Designing an antibody against a copper ion binding protein

The surface this antibody covers, on a copper ion binding protein from Clostridiaceae, spans two helices, a neighboring strand and nearby loops. It is rich in acidic side chains, with a few arginines and hydrophobic residues among them.

Target sequence: MKKMIVIEGMSCNHCTGRVERALSELDGVVVESVSVDKKNAVIKLEKEIDESVIRQTVDDAGYDVMEIREI

Starting antibody Fv: VH: QVQLVQSGAEVKKPGASVKVSCKASGYNFTTKDLNWMRQAPGQGLEWMGWILPRSGDTTYADKFQGRVTFTLDTSISTAYMELSRLRSDDTAVYYCARFRPPPNTIYTPISIWGQGTLVTVSS VL: DVVMTQSPLSLPVTLGQPASISCRSSQSLVKRYRPTKLHWYLQKPGQSPQLLIYLVSNRASGVPDRFSGSGSGTDFTLKISRVEAEDVGVYYCMQSLSFTETFGQGTKLEIK

Modelled complex:
């Protein structure tokens, strides 16, 4: 299952590396992309994960989750 | 079986460079970060930095900034650490490591280590 | 930049007696609603480090229950209720809260 995470506050490549690493620490999460231009991250879920954990992970990295949608 | 297998021991002269390899197997190499550490003889573990194999992004510890470079060859699932302008206090065992999920959590501490590579810098 | 300070750095212990190792961080490791990313590693003589305790208090797979971790904020403790010969080695705390990882200096546990 793939999810798109719409993120505000990413302004540079340093920001994308922080988001990518934070998400990759979650078991069962494969980061497919993190884009400043598209203001999102795309992840593949290999196991069920509560969306609140995804939101908290991105928030903890310093960025705001606006929406999470299945794609 | 998740494994990290490192290149063999090296002897270098001061001022030279060394490149240590770390070959991954048993998982998708591009899905998790890879960390590098070192340990001088009789001393503690020292984190050198990380690389994100998917994006190629790196973070280096301040102490090594400007002397260390992490690179990848994803076609053979191998990471490299190159340390330049070697001096005698760079003599250490160098480790690559990645995290593996423990049971009952979704957070993954570093738990899989390579066997280590001794680099000796002597004149 | 988070500095991790361990004490003691050398810990001689009599077999069967308890041992305690302290780790203090230069900044609080607490995040509200998130687990504290403070881990303990054991490096036995001649081996690579191995995960012992993760997220303050959780034992890694195969770690005996005589090992326990506790703490919050800036102060963390690893305890061994009864030291055995196989426990010899160097113990490290490590934090992974920031975008960098840092280890304590290590505590060498040895049987006296």
């Amino acid at each position: 299952m793939k999810k798109m995470i719409v993120i505000e506050g990413m302004s540079c490549n340093h920001c994308t590396g922080r988001v990518e690493r934070a998400l990759s620490e979650l078991d069962g999460v494969v980061v497919e992309s993190v884009s400043v231009d598209k203001k999102n991250a795309v992840i593949k879920l290999e196991k069920e994960i509560d969306e609140s954990v995804i939101r908290q992970t991105v928030d903890d990295a310093g960025y705001d989750v606006m929406e999470i949608r299945e794609i | 079986q998740v494994q990290l297998v490192q290149s063999g021991a090296e002897v270098k002269k001061p001022g030279a460079s060394v490149k240590v390899s770390c070959k991954a197997s048993g998982y998708n190499f591009t899905t998790k970060d890879l960390n590098w550490m070192r340990q001088a003889p009789g001393q503690g573990l020292e984190w050198m930095g990380w690389i994100l194999p998917r994006s190629g992004d790196t973070t280096y510890a301040d102490k090594f900034q400007g002397r260390v470079t992490f690179t990848l060859d994803t076609s053979i699932s191998t990471a490299y650490m190159e340390l330049s302008r070697l001096r005698s206090d760079d003599t250490a065992v160098y480790y690559c490591a990645r995290f593996r999920p423990p049971p009952n959590t979704i957070y993954t501490p570093i738990s899989i280590w390579g066997q280590g590579t001794l680099v000796t810098v002597s004149s | 930049d988070v500095v991790m300070t361990q004490s003691p750095l050398s810990l001689p212990v009599t077999l069967g007696q308890p041992a305690s190792i302290s780790c203090r961080s230069s900044q609080s490791l607490v995040k509200r609603y998130r687990p504290t990313k403070l881990h303990w590693y054991l490096q036995k003589p001649g081996q690579s480090p191995q995960l012992l305790i993760y997220l303050v208090s959780n034992r890694a797979s195969g770690v005996p229950d005589r090992f326990s971790g506790s703490g919050s904020g800036t102060d963390f403790t690893l305890k061994i209720s009864r030291v055995e010969a196989e426990d010899v080695g160097v113990y490290y705390c490590m934090q992974s809260l920031s975008f960098t990882e840092t280890f304590g200096q290590g505590t060498k546990l040895e049987i006296k």

Antibody residues carry H: for the heavy chain or L: for the light chain, target residues have no prefix, and numbering is sequential along each chain. All structures and outcomes here are computed predictions, untested by experiment.

At the start, H:Asp33 and L:Glu101 form salt bridges with Arg21 on the first helix, while H:Arg54 pairs with Glu20 and L:Lys37 with Glu25. CDR-H3 runs along Leu26 and Asp27, and CDR-L1 reaches the second helix.

What happens if L:Lys31Arg exchanges one positive side chain for another in CDR-L1?

Result: The variant is predicted to bind more tightly and becomes the best design so far. The lysine lies against Asp60 and forms a salt bridge with it, whereas the arginine in this model only lies against it. The contacts do not explain the gain.

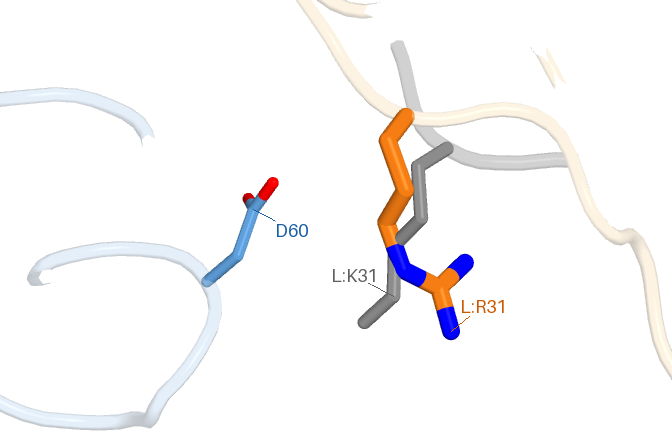
L:Lys31Arg beside Asp60, with the old side chain gray, the new one orange and target residues blue. The close-ups each come from a single predicted structure, whose polar contacts are dashed; the text counts only contacts that most of the models share.

What does H:Thr108Ser, which removes a methyl group from CDR-H3, do?

Result: The mutation is predicted to be tolerated, but brings no gain and is not kept. Serine gives up threonine's contact with Asp27 while still hydrogen bonding to the backbone of Glu25, which suggests that the methyl group is dispensable.

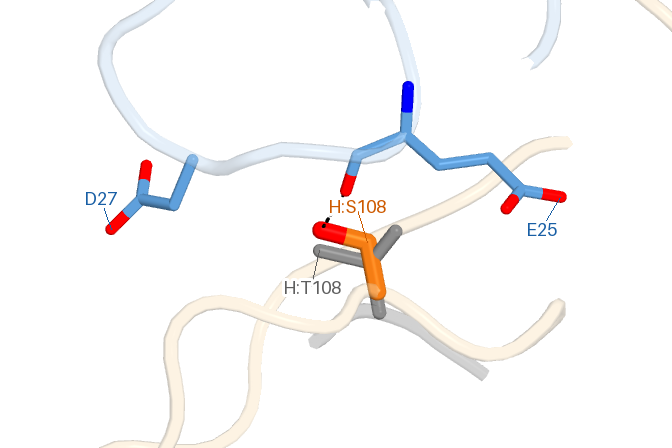
H:Thr108Ser with Glu25 and Asp27.

How about H:Phe99Pro in CDR-H3 together with L:Ser98Gly in CDR-L3?

Result: Predicted binding is about the same, and the pair is set aside. Proline loses the ring's contact with Glu25, glycine only grazes Arg21 where serine made a backbone hydrogen bond, and H:Lys32 lets go of the Leu26 backbone. These contacts may be worth little, or their loss may be offset.

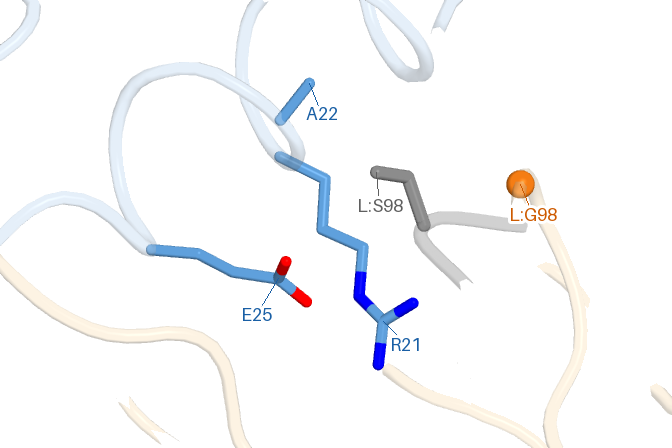
L:Ser98Gly with Arg21, Ala22 and Glu25.

What follows from H:Arg54Gly in CDR-H2?

Result: This variant is expected to be a much weaker binder. Arginine forms a salt bridge with Glu20, rests against Glu32 and hydrogen bonds to its backbone. With glycine, the antibody cannot be placed reliably on the target, suggesting that the long positive side chain anchors it at this acidic patch.

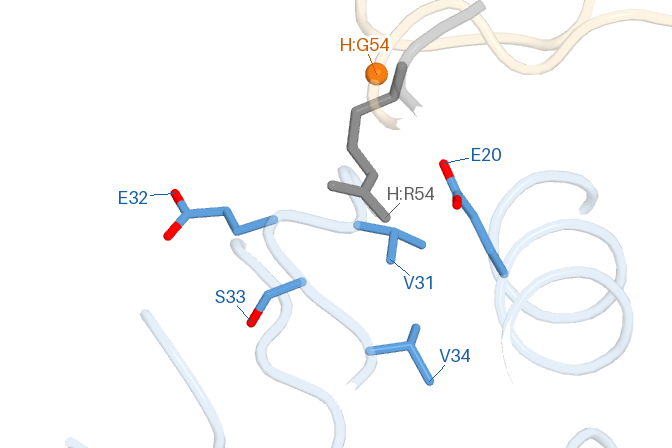
H:Arg54Gly with Glu20 and the strand from Val31 to Val34.

What if H:Leu52Trp, H:Thr105Ser, L:Arg32Glu and L:Phe99Ile arrive together?

Result: The set is predicted to be severely damaging. Beforehand, H:Leu52 sits against Gly17, Glu20 and Arg21, L:Phe99 meets Arg18 and Ala61, and H:Thr105 and L:Arg32 just brush Asp27 and Gln56, respectively. Afterward, no trustworthy binding arrangement emerges. Tryptophan might crowd the first helix and glutamate might repel the acidic second one, but neither is tested alone.

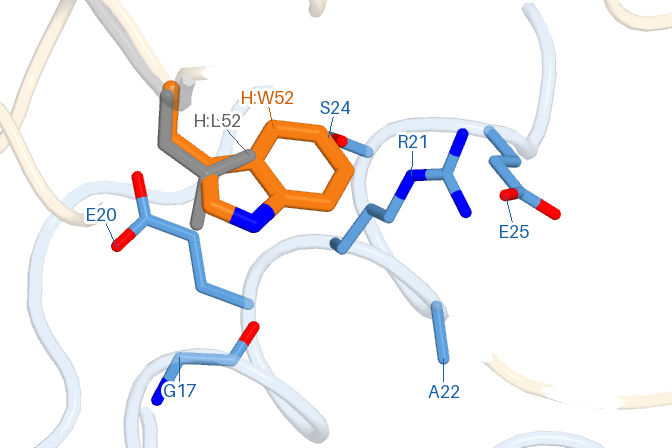
H:Leu52Trp laid onto the earlier design's pose, near Gly17, Glu20 and Arg21.

What comes of combining H:Phe99Pro, H:Thr108Ser and L:Ser98Gly with L:Arg34Gly in CDR-L1?

Result: The variant is expected to be a much stronger binder, and all four mutations are carried forward. L:Arg34 gives up its contacts with Gln56, Thr57 and Asp60, including a salt bridge to the last, while L:Arg32 gains a salt bridge with Asp59 and L:Tyr33 settles against that residue. H:Ser108 holds Glu25, the new proline and glycines make no lasting contact, and H:Lys32 again loses its bond to Leu26.

Glycine may let CDR-L1 refit against the second helix. The other three mutations were neutral earlier, but L:Arg34Gly is never tried alone, so the credit belongs to the combination.

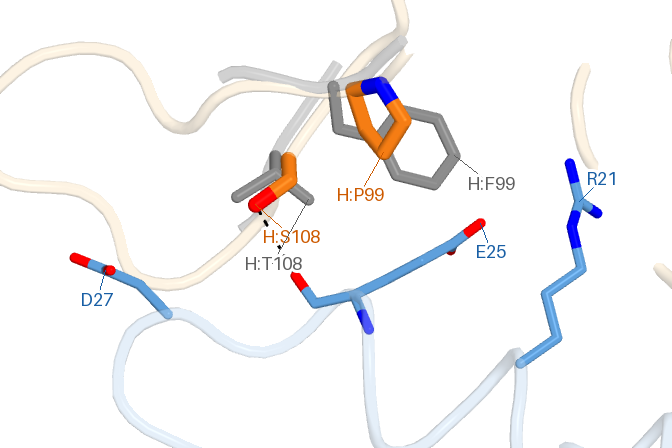
H:Thr108Ser and H:Phe99Pro with Arg21, Glu25 and Asp27.

How does CDR-H3 respond to H:Tyr107Phe with H:Ser108Asp?

Result: The antibody is predicted to bind far more weakly. Tyrosine rests on Leu26, which phenylalanine hardly reaches. Aspartate stays against Glu25, with a hydrogen bond between their backbones, but replaces a hydroxyl donor with a negative charge beside an acidic residue. Either change could be responsible.

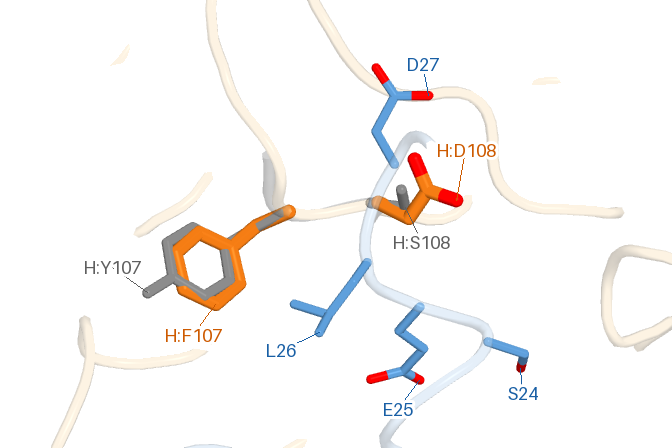
H:Ser108Asp and H:Tyr107Phe with Ser24, Glu25, Leu26 and Asp27.

What about H:Leu34Ile in CDR-H1 and H:Arg100Asn in CDR-H3?

Result: The pair is predicted to be advantageous and joins the best design so far. Neither position touches the target consistently, before or after, so direct contacts offer no explanation. An effect on loop shape is possible.

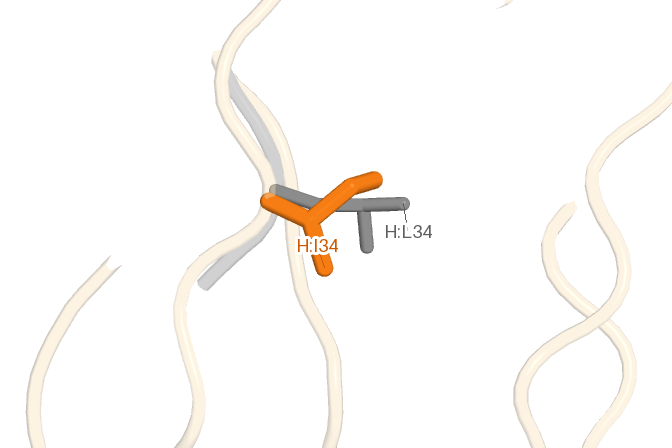
H:Leu34Ile, with no target residue close enough to be drawn.

Where do H:Pro101Phe in CDR-H3 and L:Glu101Asp in CDR-L3 take the design?

Result: A much weaker binder is expected. Phenylalanine still meets Asp27, and aspartate keeps the salt bridge with Arg21. Elsewhere, H:Asp33 and H:Ser108 lose their close fit to Arg21 and Glu25, while H:Arg54 gains Val31 and L:Phe99 gains His14. Losing proline's rigidity or shortening the acid may shift the interface, though the contacts hardly account for so large a drop.

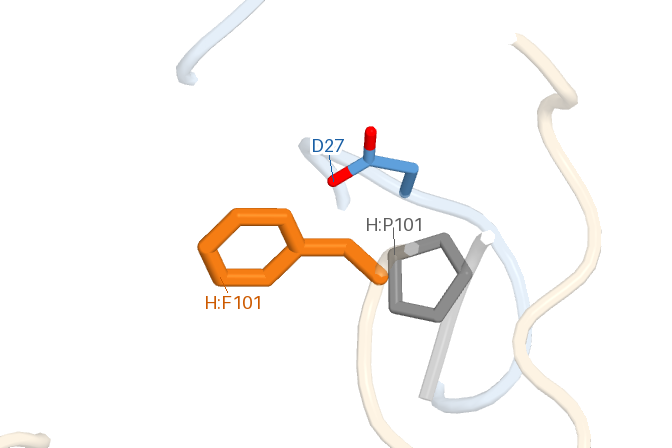
H:Pro101Phe beside Asp27.

Back in CDR-H2, what is the effect of H:Arg54His?

Result: The mutation is predicted to be highly damaging. Histidine preserves both the contact with Glu32 and the hydrogen bond to its backbone, but loses the salt bridge with Glu20. Packing on Gly17 and Arg21 loosens too. Histidine is shorter and mostly uncharged, so arginine's reach and charge are probably what count.

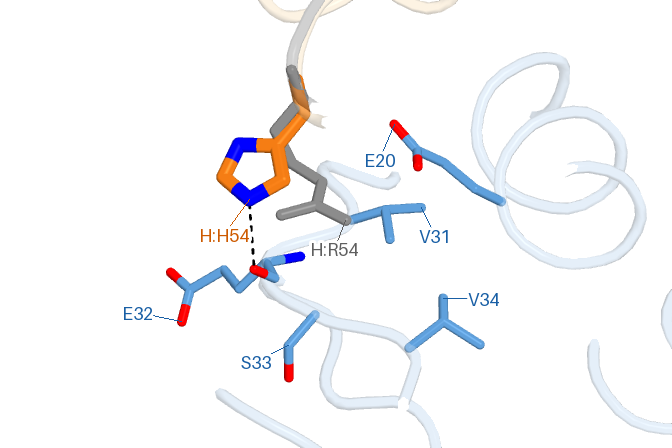
H:Arg54His with Glu20, Glu32 and neighboring strand residues.

What does H:Ile106Glu do in CDR-H3?

Result: This variant is predicted to bind much more weakly. Isoleucine nestles among Leu26, Ile49 and Val53. Glutamate keeps the backbone hydrogen bond with Asp27 but, of that hydrophobic group, touches only Val53. A charge is probably costly in such a greasy spot, and L:Glu101 also ends up near the like charge of Glu25.

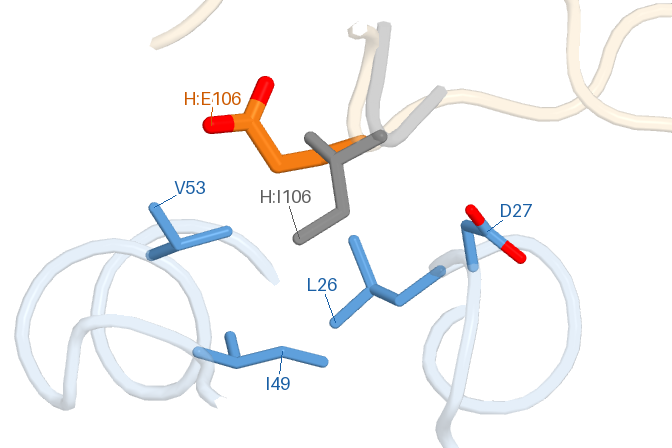
H:Ile106Glu with Leu26, Asp27, Ile49 and Val53.

How do H:Leu52Glu, H:Thr58Asn, L:Lys37Arg and L:Phe99Glu fare as a group?

Result: The variant is expected to be a weaker binder. It sits differently on the target. H:Glu52 leaves Glu20 and forms a salt bridge with Arg21, and H:Asn58 newly grazes His14. L:Arg37 trades the Glu25 salt bridge for one with Asp59, while L:Glu99 leaves Arg18 and hydrogen bonds to Ser11 and Tyr63. The new polar contacts apparently fail to repay the loss of the old fit.

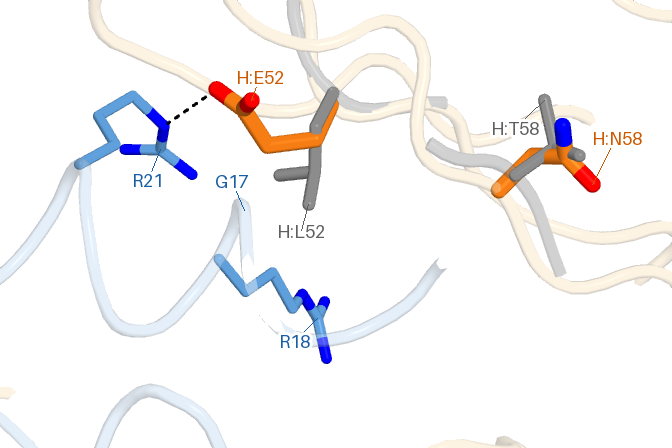
H:Leu52Glu and H:Thr58Asn with Gly17, Arg18 and Arg21, the old binder laid onto the new pose.

What changes with L:Tyr33Leu in CDR-L1?

Result: The swap is predicted to be tolerated, and the best design so far keeps its tyrosine. Leucine lies against Gln56 and Asp59 just as tyrosine does, so this contact seems to need neither an aromatic ring nor a hydroxyl.

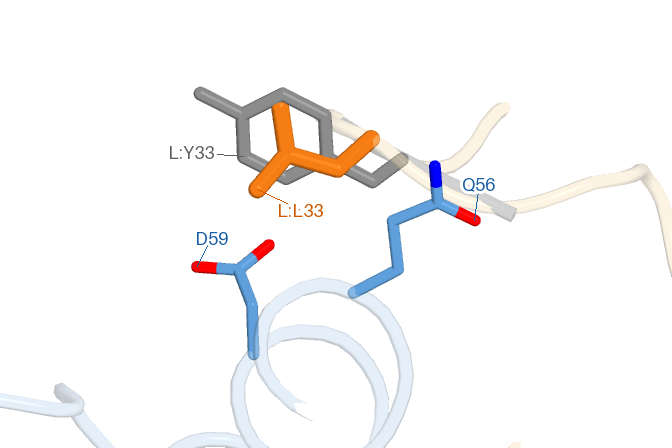
L:Tyr33Leu with Gln56 and Asp59.

And H:Leu52Ile in CDR-H2, paired with H:Thr105Val in CDR-H3?

Result: The variant is predicted to bind far more weakly. Isoleucine still covers Gly17, Glu20 and Arg21, and valine, like threonine, only skims Asp27. However, H:Ser55 loses its hydrogen bond to Glu20. Branching closer to the backbone at H:52 may disturb CDR-H2, although a contribution from the valine cannot be excluded.

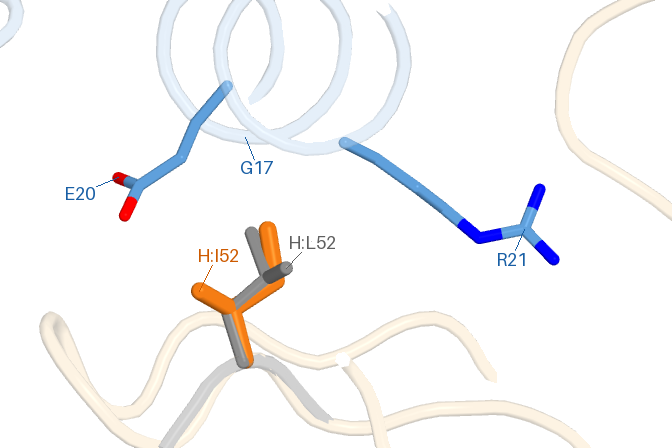
H:Leu52Ile with Gly17, Glu20 and Arg21.

What happens with H:Asp33Pro in CDR-H1 and H:Ile110Thr in CDR-H3?

Result: Binding is expected to be about unchanged, and neither is kept. Proline stays against Arg21 without the salt bridge, and H:110 has no stable target contact either way. H:Asn35 loses its hydrogen bond to Arg21, but L:Phe99 moves from Arg18 onto Arg21 and Ala22, and the L:Gly98 backbone bonds to Arg18. CDR-L3 may be compensating.

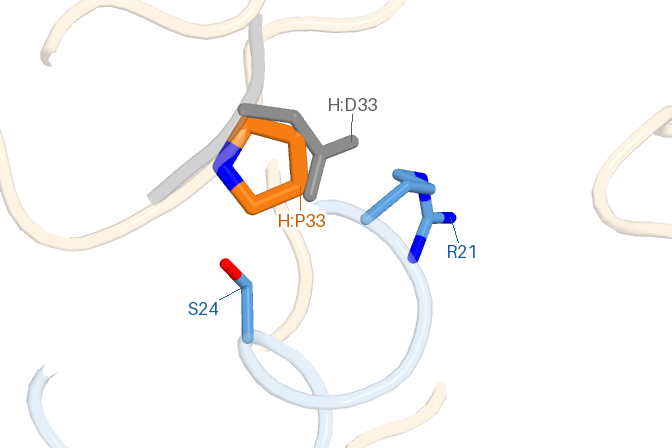
H:Asp33Pro with Arg21 and Ser24.

How does H:Arg54Tyr compare with the best design so far?

Result: It is expected to be a far weaker binder. Like histidine, tyrosine retains the interactions with Glu32 and lacks the salt bridge with Glu20, while H:Trp50 and H:Asp57 come away from Gly17. Glycine, histidine and tyrosine thus support the same inference, that Glu20 needs a positive partner here.

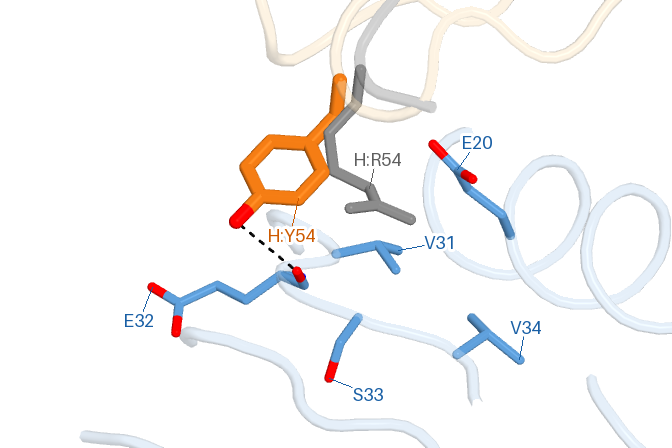
H:Arg54Tyr with Glu20 and the strand around Glu32.

What do two tryptophans, H:Asp33Trp and H:Ile106Trp, bring?

Result: They are predicted to be tolerated, with no advantage, and are not adopted. H:Trp33 exchanges the salt bridge for broader contact across Arg21, Ser24 and Glu25. H:Trp106 loses Ile49 but retains Leu26, Val53 and the backbone bond to Asp27, as H:Tyr107 shifts from Leu26 to Glu25. This fits a hydrophobic preference at H:106, though one mutation could be masking the other.

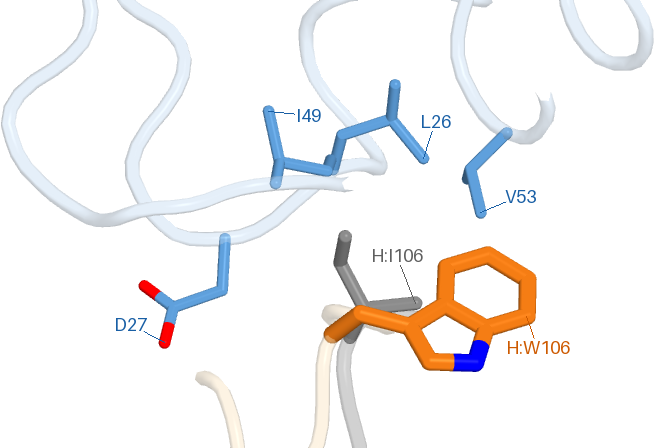
H:Ile106Trp with Leu26, Asp27, Ile49 and Val53.

What is the effect of H:Asn35Glu in CDR-H1?

Result: The mutation is predicted to be strongly damaging. A hydrogen bond to Arg21 becomes a salt bridge, but H:Asp33 fits less closely against Arg21 and H:Trp50 loses Gly17, while L:Phe99 gains Ala61. Arg21 already pairs with H:Asp33 and L:Glu101, so another acid, longer than asparagine, may crowd the site with both bulk and negative charge.

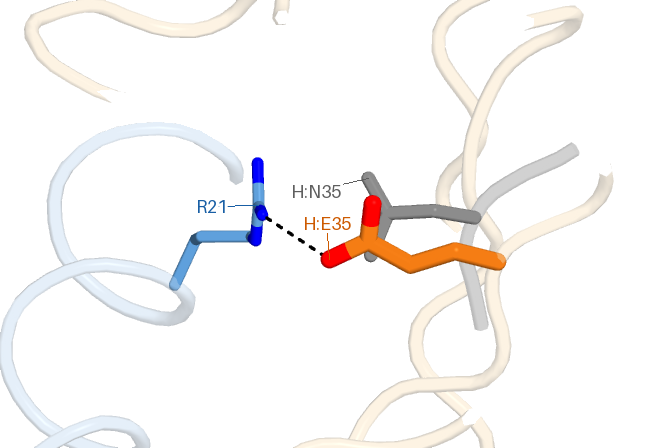
H:Asn35Glu beside Arg21.

The best design overall carries H:Leu34Ile, H:Phe99Pro, H:Arg100Asn, H:Thr108Ser, L:Lys31Arg, L:Arg34Gly and L:Ser98Gly. It is predicted to bind much more tightly than the starting antibody, and its interface is modelled with confidence. In this model, L:Arg31 does form a salt bridge with Asp60 and also hydrogen bonds to its backbone.

Final sequence: VH: QVQLVQSGAEVKKPGASVKVSCKASGYNFTTKDINWMRQAPGQGLEWMGWILPRSGDTTYADKFQGRVTFTLDTSISTAYMELSRLRSDDTAVYYCARPNPPPNTIYSPISIWGQGTLVTVSS VL: DVVMTQSPLSLPVTLGQPASISCRSSQSLVRRYGPTKLHWYLQKPGQSPQLLIYLVSNRASGVPDRFSGSGSGTDFTLKISRVEAEDVGVYYCMQSLGFTETFGQGTKLEIK

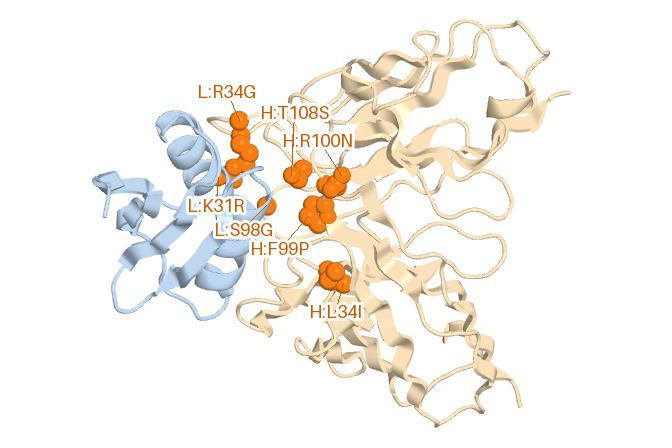
The whole final complex, with the target pale blue, the binder pale orange and side chains that differ from the start as orange spheres.

What, then, does this target want from a binder? Along the first helix, the predictions most clearly favor arginine at H:54, spanning Glu20 and Glu32. They also favor keeping leucine at H:52, although its replacements all come with other mutations. Arg21 is held by H:Trp50, L:Glu101, H:Asp33 and the neutral H:Asn35, with the charge at H:33 apparently replaceable, and L:Lys37 pairs with Glu25.

In CDR-H3, the favored arrangement has a hydrophobic side chain at H:106 against Leu26 and Val53, tyrosine at H:107, a small hydroxyl residue at H:108 for the Glu25 backbone, and proline at H:101. At the second helix, it has arginine at L:31 facing Asp60 and either tyrosine or leucine at L:33. Loop positions that end up without target contacts are also worth exploring, especially in combination.

The predictions argue against removing the positive charge at H:54, putting an acid on the hydrophobic patch, or adding one at H:35, and they counsel caution with an acid at H:108. On this charged surface, a new salt bridge is not enough to expect tighter binding.